The starting design is a nanobody that sits with all three CDR loops against the helices and adjoining loops of its target, a bacterial DUF3368 domain-containing protein. None of the binders here has been made or tested, so every structure and binding outcome is a computed prediction.

Target sequence: MQVICNTTPFIALAAVNEIRLLQQIYTSVIVPEAVVEELKVGGAIQTPNLTELEWIRIVPNVTTVEDRLLFQLDYGERHVILNALQLKADLVLIDDRVARNIAEYLGIQVKGTLGVLIEAKRQGFIGSFRQIAFAMQAQGIRFSSRLIEELAKAINE

Starting nanobody: QVQLVESVGGLVQPGDSLRLSCAASGPRVMILAFAWFRQVPGKEREFVSHIDIFGNTDYADSVEGRFTISRDSAKRTVYLQMNTLAPEDTAAYYCAAGIKFIKDPRDPSEYDSWGQGTLVTVSS

Modelled complex:
């Protein structure tokens, strides 16, 4: 299974010290250079050095494709989607609504950070989806409280 | 809806060359891949060649080394250069375009739009 991860899911998982979930669920994850660069620019939330994680495969950016559909995407999102097409990825991890819609329009399978937490709960890697999702929110990750509650209810929490 | 218009085929002799083209028109959507398929009456459509937006190509074994697929993104056009034609290459040739992610480029069900077909006849 080839999974490509965008910047925001890494930041959200790092905010609650749960980056390990990506390895536990997916075994290995692909990350474009653009995402590594965005993480290095930094912010309030510390992220690990991805080059030191053996289960992360860093791949080069795709520079040969230009299309107006891609103009709405930020740097990391563009290269997540382009690498997904080039590598025939099974899944992309993207939170931004516009980027998710473009990936879905292109027929790429998409999951957000909250979807990763639901899968982690289903597989028994975390005890509570609700607790971790609200902890992410408390760290400044912008999730709708209503969406968190609806998803928690859907999985009987 | 993307529309595909193929060039006129032809009647040629064994060993001849022929170039097909296929131009896309309609909405400005990203065309992720073009392909050529061919069909002999009474048989299923057969994969010939595929090219994606990155320029990666794939060929059926029966045509590899003789046929070359290429694309011009600005003209939204795909080409098939067919060299060393043999009677076995006689078929209706169809271009196809995919605007969705394609897992198996050799599967005709993966493509969203099709040309009307153009007949190529190689005399025996």
């Amino acid at each position: 299974m080839q999974v490509i991860c965008n910047t925001t899911p890494f930041i959200a998982l790092a905010a609650v010290n749960e980056i390990r979930l990506l390895q536990q669920i997916y075994t290995s994850v692909i990350v474009p250079e653009a995402v590594v660069e965005e993480l290095k620019v930094g912010g309030a939330i510390q992220t690990p050095n991805l080059t030191e994680l053996e289960w992360i495969r860093i791949v080069p950016n795709v520079t040969t494709v230009e299309d107006r559909l891609l103009f709405q995407l930020d740097y990391g999102e563009r290269h997540v989607i382009l690498n997904a097409l080039q590598l025939k990825a099974d899944l992309v991890l993207i939170d931004d609504r516009v980027a998710r819609n473009i990936a879905e329009y292109l027929g790429i399978q998409v999951k957000g950070t909250l979807g990763v937490l639901i899968e982690a709960k289903r597989q028994g890697f975390i005890g509570s989806f609700r607790q971790i999702a609200f902890a992410m929110q408390a760290q400044g990750i912008r999730f709708s409280s209503r969406l968190i509650e609806e998803l928690a209810k859907a999985i009987n929490e | 809806q993307v529309q595909l218009v193929e060039s006129v085929g032809g009647l040629v002799q064994p060993g001849d060359s022929l170039r097909l083209s296929c131009a896309a028109s309609g909405p400005r959507v990203m065309i992720l891949a073009f392909a050529w398929f061919r069909q002999v009456p009474g048989k299923e459509r057969e994969f010939v060649s595929h090219i994606d937006i990155f320029g990666n190509t794939d060929y059926a074994d029966s045509v590899e080394g003789r046929f070359t697929i290429s694309r011009d993104s600005a003209k939204r056009t795909v080409y098939l250069q067919m060299n060393t034609l043999a009677p076995e290459d006689t078929a209706a040739y169809y271009c196809a375009a995919g605007i969705k992610f394609i897992k198996d480029p050799r599967d005709p069900s993966e493509y969203d739009s099709w040309g009307q077909g153009t007949l190529v006849t190689v005399s025996s």

Numbering runs sequentially along each chain and follows no antibody scheme. In CDR1, M30 rests against target D67 and L106, and L32 against target L85 and L106. In CDR2, I53 meets target V65, while F54 nestles among target V62, V65, L82, L85 and Q86.

In CDR3, K100 hydrogen-bonds to the backbone of target Y105 and leans on target L106. Binder F101 covers target L85, K88 and G107 and pairs backbone to backbone with target L106. The main chain of binder I102 hydrogen-bonds to target K88, and binder K103 forms a salt bridge with target D90.

Each step alters the parent, meaning the best binder so far.

## Step 1: V29L, M30L and I102L

Q: Do V29L, M30L and I102L together improve the fit to the target?

A: No, predicted binding worsens, and the parent stays. Binder L29 rests against target Y105, which valine only grazes, and binder L30 keeps methionine's partners, target D67 and L106. At binder position 102, however, the main-chain hydrogen bond to target K88 disappears. That loss may outweigh the added packing, but the substitutions cannot be judged separately.

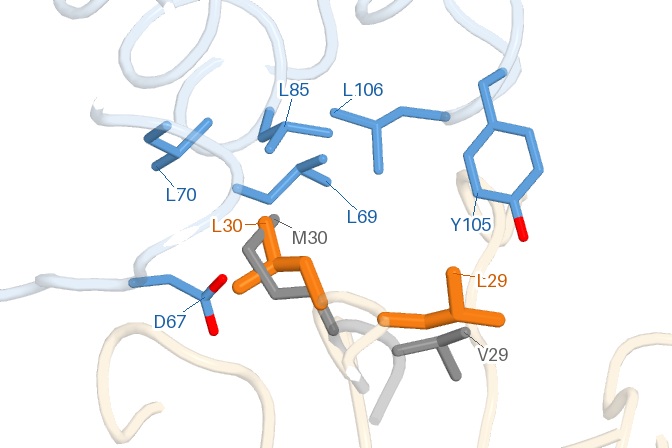
M30L and V29L, with old side chains in gray, new ones in orange, and target residues including D67, Y105 and L106 in blue. In every panel, a dashed line is a polar contact in that particular model; some don't hold up in repeat predictions, and the text doesn't count them.

## Step 2: R28N, F54H and F101A

Q: Is there any binding penalty from R28N, F54H and F101A?

A: Yes, a large predicted penalty, and the variant cannot be placed reliably on the target. Binder R28 has no lasting contact to lose, but both phenylalanines lie against target L85 and its neighbours. Histidine is more polar and alanine far smaller, so lost hydrophobic packing is a likely cause, though neither change is isolated.

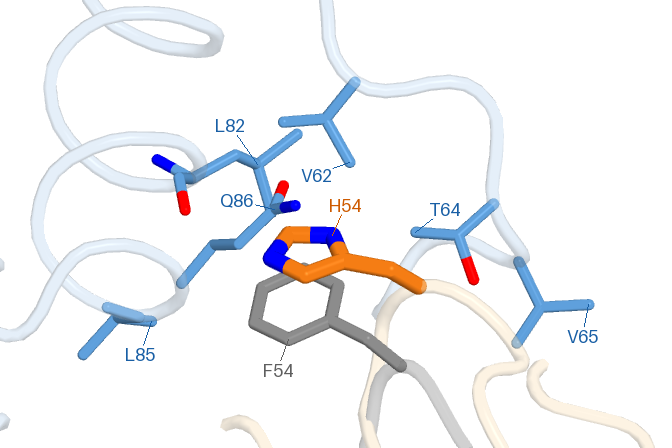
F54H beside target V62, V65, L82, L85 and Q86.

## Step 3: F54R, F101W and P105R

Q: Would a variant with F54R, F101W and P105R be preferred over the parent for engaging the target?

A: No, the parent is expected to bind far better, and no dependable bound arrangement emerges. F54R puts a charge into the largely nonpolar patch around target V62, V65 and L85. F101W enlarges a ring already in contact, and P105R brings a positive charge near target K88. Any of these could contribute.

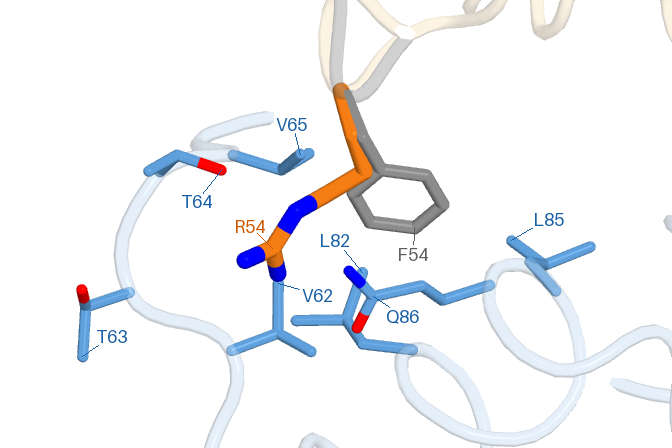
F54R, with the variant laid onto the parent's pose, near target V62, V65, L82, L85 and Q86.

## Step 4: D112Q

Q: Hypothetically, would D112Q make this nanobody worse or better at binding?

A: Better, by prediction, and the variant becomes the parent. Neither aspartate nor glutamine at this CDR3 position stays in touch with the target, so the contacts do not explain the gain. Removing a negative charge might act indirectly, through loop shape or overall electrostatics.

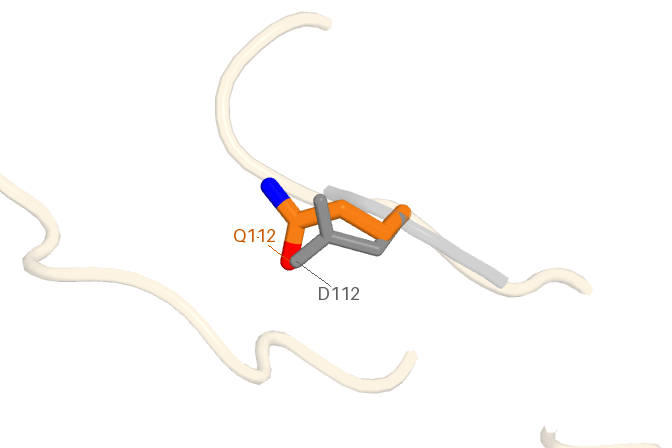
D112Q, with no target residue close enough to be drawn.

## Step 5: I53L

Q: Does I53L improve complementarity at the interface?

A: No, computed binding is about the same, and isoleucine stays. Both side chains reach from CDR2 to target V65. They match in size and hydrophobic character, which suggests that this contact tolerates a change in branching.

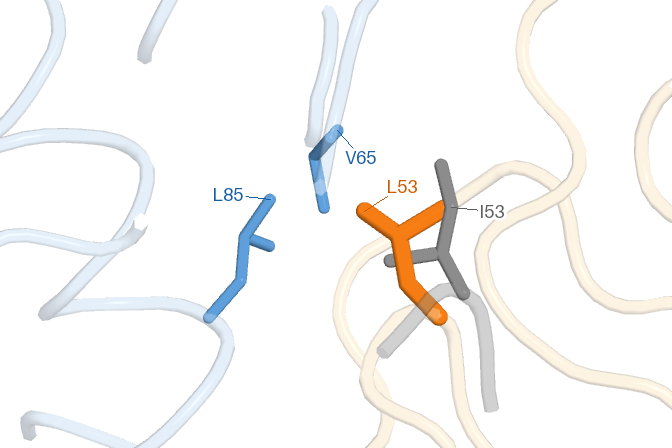
I53L beside target V65 and L85.

## Step 6: P105W

Q: Does P105W carry a binding penalty?

A: Yes, a penalty is predicted, so proline stays. Tryptophan at this CDR3 position lies against target K88, which proline only brushes, and binder M30 picks up target L69. Meanwhile, binder I102 loses its main-chain hydrogen bond to target K88. As in step 1, extra packing appears to be a poor trade for that bond, although removing proline may also loosen the loop.

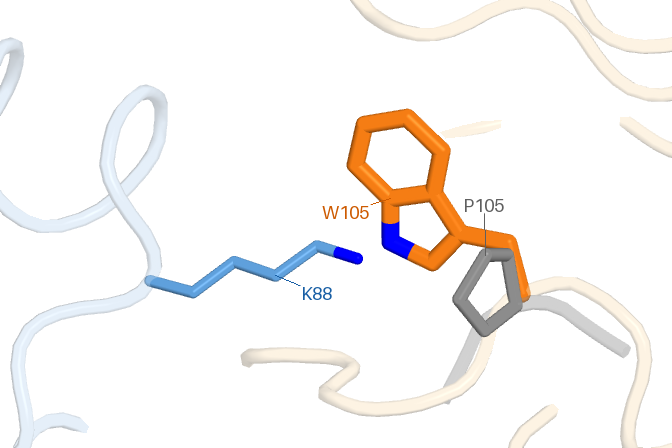
P105W beside target K88.

## Step 7: K100R

Q: Would the K100R variant be preferred over the parent?

A: No, neither is expected to bind appreciably better, and lysine is kept. Arginine makes the same hydrogen bond from CDR3 to the backbone of target Y105. Either long, positively charged donor seems able to fill this role.

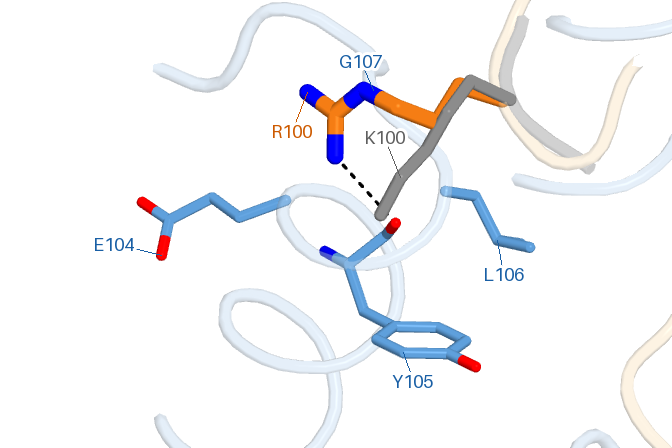
K100R beside target E104, Y105, L106 and G107.

## Step 8: L32Y

Q: Would L32Y weaken or strengthen binding?

A: It is predicted to weaken binding greatly, and it is dropped. In the parent, this CDR1 leucine fits against target L85 and L106. The variant has no trustworthy pose from which to read new contacts. A plausible inference is that tyrosine's rigid, bulky ring does not fit the space beside those leucines.

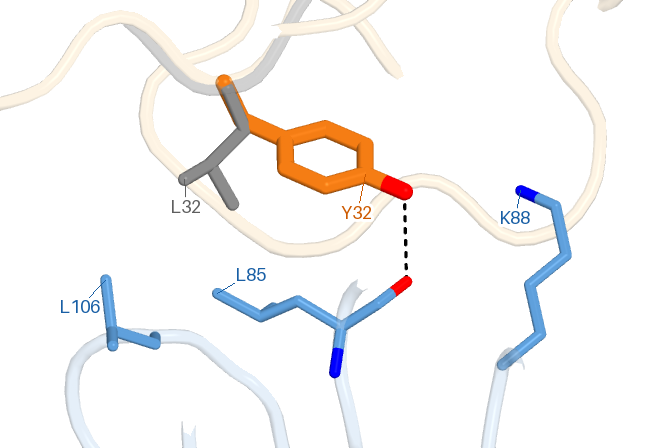
L32Y near target L85, K88 and L106.

## Step 9: F101L

Q: Does F101L make the interface more complementary?

A: Yes, modelled binding improves, and F101L joins D112Q in the parent. Leucine gives up the ring's contacts with target G107 and I108, but retains target L85 and K88 and the backbone pairing with target L106. Elsewhere, binder V29, M30 and K100 gain contact with target Y105, L69 and G107 respectively, while binder F54 leaves target L82. A smaller hydrophobic side chain in CDR3 may let the surrounding residues settle closer.

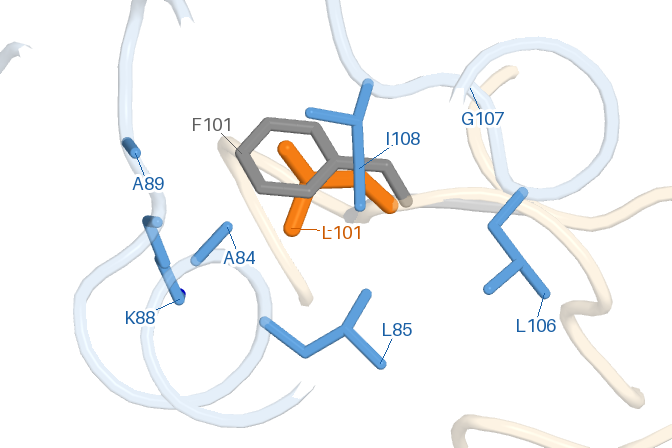
F101L among target L85, K88, L106, G107 and I108.

## Step 10: G55L

Q: Any binding penalty from G55L?

A: None is predicted, and no bonus either, so glycine stays. Neither residue at this CDR2 position makes a lasting target contact. Its neighbours do shift: binder I53 and F54 leave target V65, and I53 instead meets target T64 and E66, with a main-chain hydrogen bond to the former. Binder M30 also loses target D67. These gains and losses seem roughly to cancel.

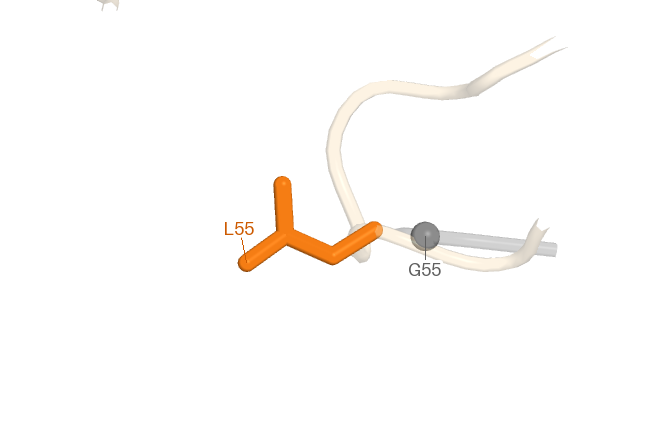
G55L, with no target residue near enough to show.

## Step 11: A33G, I99F and K103R

Q: Would a variant combining A33G, I99F and K103R be preferred for engaging the target?

A: Yes, it is computed to bind better, and all three substitutions pass into the parent. Position 33 in CDR1 has no persistent contact before or after, and position 99 in CDR3 still only skims target Y105 and L106. Binder R103 keeps the parent lysine's salt bridge to target D90 and its hydrogen bonds to the backbone of target K88 and A89. It also bonds to target K88 through its own main chain, while binder V29 loses target Y105. The added hydrogen bond is a possible explanation, but no single substitution can take the credit.

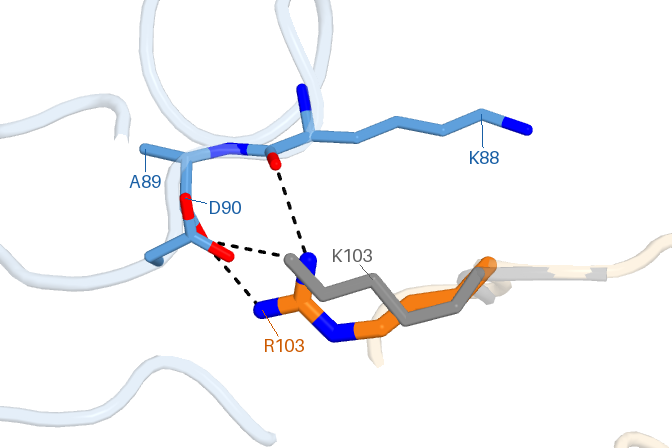
K103R beside target K88, A89 and D90.

## Step 12: L32F

Q: Hypothetically, would L32F leave the nanobody worse or better at binding?

A: Far worse in the prediction, so leucine stays. Phenylalanine keeps target L85 but loses target L106, and binder M30 loses the contact it has in the parent with target L70. CDR2 also slides from target V65 toward T64 and E66, although a similar shift is harmless in step 10. Since phenylalanine lacks tyrosine's hydroxyl and still fares badly, the ring's size or shape is the likelier problem for both.

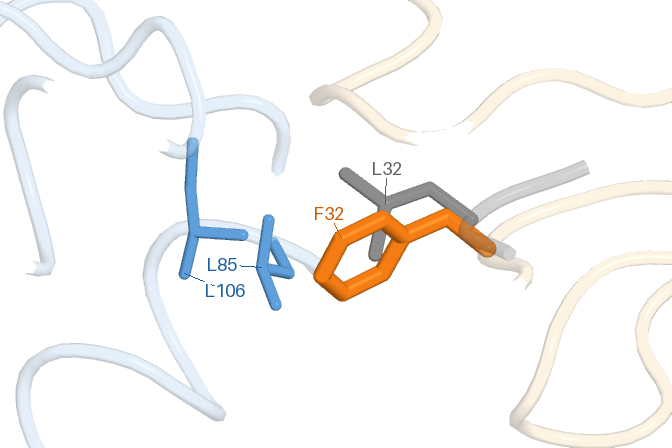
L32F beside target L85 and L106.

## Step 13: M30N

Q: Does M30N improve the match between the two surfaces?

A: No, predicted binding falls sharply, and methionine is retained. In the parent, this CDR1 residue spans target D67, L69, L70 and L106, whereas asparagine reaches only L69. Binder K100 loses target G107, and CDR2 trades its packing against target V65 for T64 and E66, plus a backbone pairing with V65. A short, polar amide probably cannot cover this leucine-rich surface as a long, nonpolar chain does.

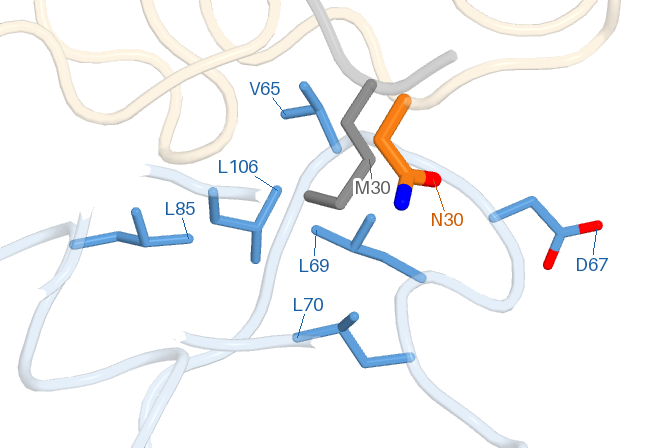
M30N among target D67, L69, L70 and L106.

## Step 14: L32V, L101F and R103K

Q: Is there a binding cost to L32V, L101F and R103K together?

A: Yes, the computed cost is large, and the parent stands. Binder V32 loses target L106 and scarcely reaches target L85. Binder F101 regains target G107 and I108, while binder K103 keeps only the salt bridge to target D90. Elsewhere, binder F54 recovers target L82, but binder M30 and K100 lose target L69 and G107 respectively. Valine may be too short for its site, but the other substitutions reverse changes from earlier gains, so the blame cannot be assigned.

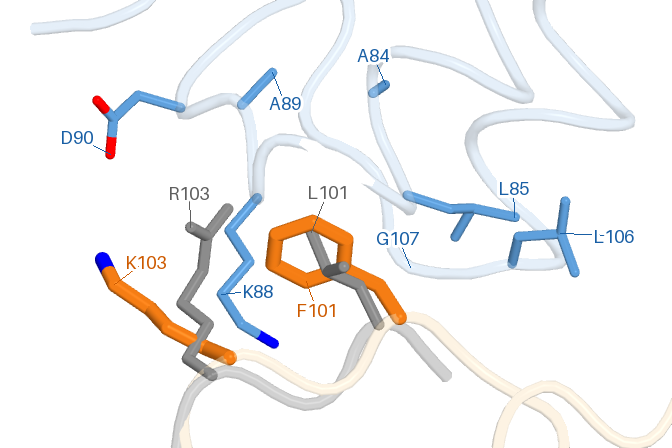
L101F and R103K near target L85, K88, A89, D90, L106 and G107.

## Step 15: R103Q

Q: Would the R103Q variant be chosen over the parent for binding the target?

A: No, the parent is predicted to bind better and is kept. Glutamine preserves the bond from its own main chain to target K88. It loses the salt bridge with target D90 and the hydrogen bonds to the backbone of target K88 and A89. This single substitution suggests that the site rewards a long, positively charged donor.

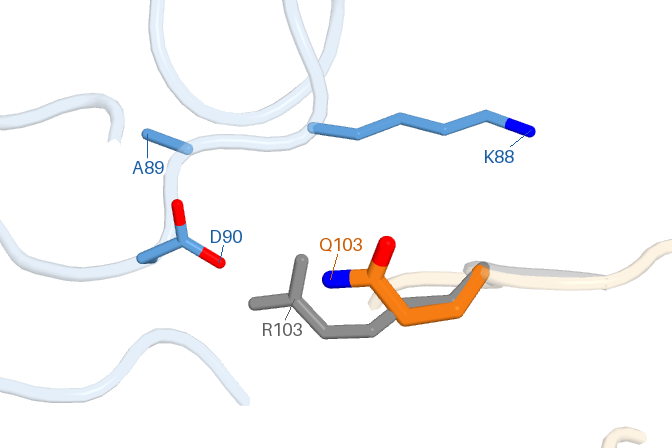
R103Q beside target K88, A89 and D90.

## The resulting design

The best design is the parent from step 11, carrying A33G, I99F, F101L, K103R and D112Q. It is predicted to bind far better than the starting nanobody, and its interface is modelled with confidence.

Final nanobody: QVQLVESVGGLVQPGDSLRLSCAASGPRVMILGFAWFRQVPGKEREFVSHIDIFGNTDYADSVEGRFTISRDSAKRTVYLQMNTLAPEDTAAYYCAAGFKLIRDPRDPSEYQSWGQGTLVTVSS

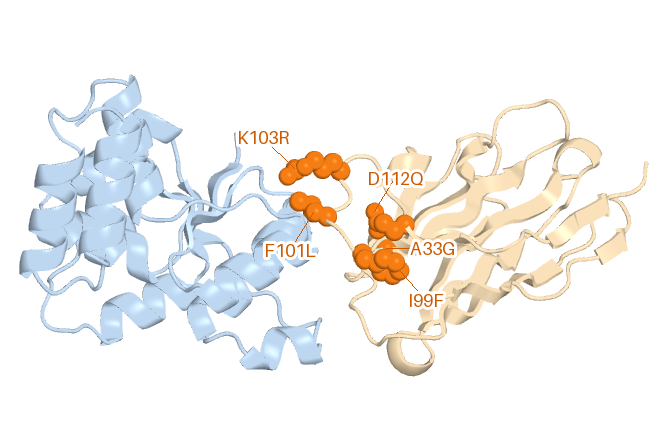
The whole final complex, with the target in pale blue, the binder in pale orange, and side chains that differ from the start as orange spheres.

## What this target wants

The predictions favor well-fitted hydrophobic side chains around target L85 and L106. That means methionine at binder position 30, reaching out to target L69 and L70, and leucine at binder positions 32 and 101, where it outperforms phenylalanine. In CDR2, isoleucine or leucine serves at 53. Binder F54 covers target V62, V65, L85 and Q86, though its polar replacements appear only alongside other substitutions.

Along CDR3, the predictions favor lysine or arginine at 100, intact main-chain hydrogen bonds from 101 through 103, and a positive side chain at 103 facing target D90, arginine in the best design. They also prefer glutamine to aspartate at binder position 112, for reasons the contacts do not reveal.

On the binder, they argue against an aromatic ring at 32, a short polar residue at 30, a neutral amide at 103, and added packing that comes at the expense of the hydrogen bond from position 102 to target K88.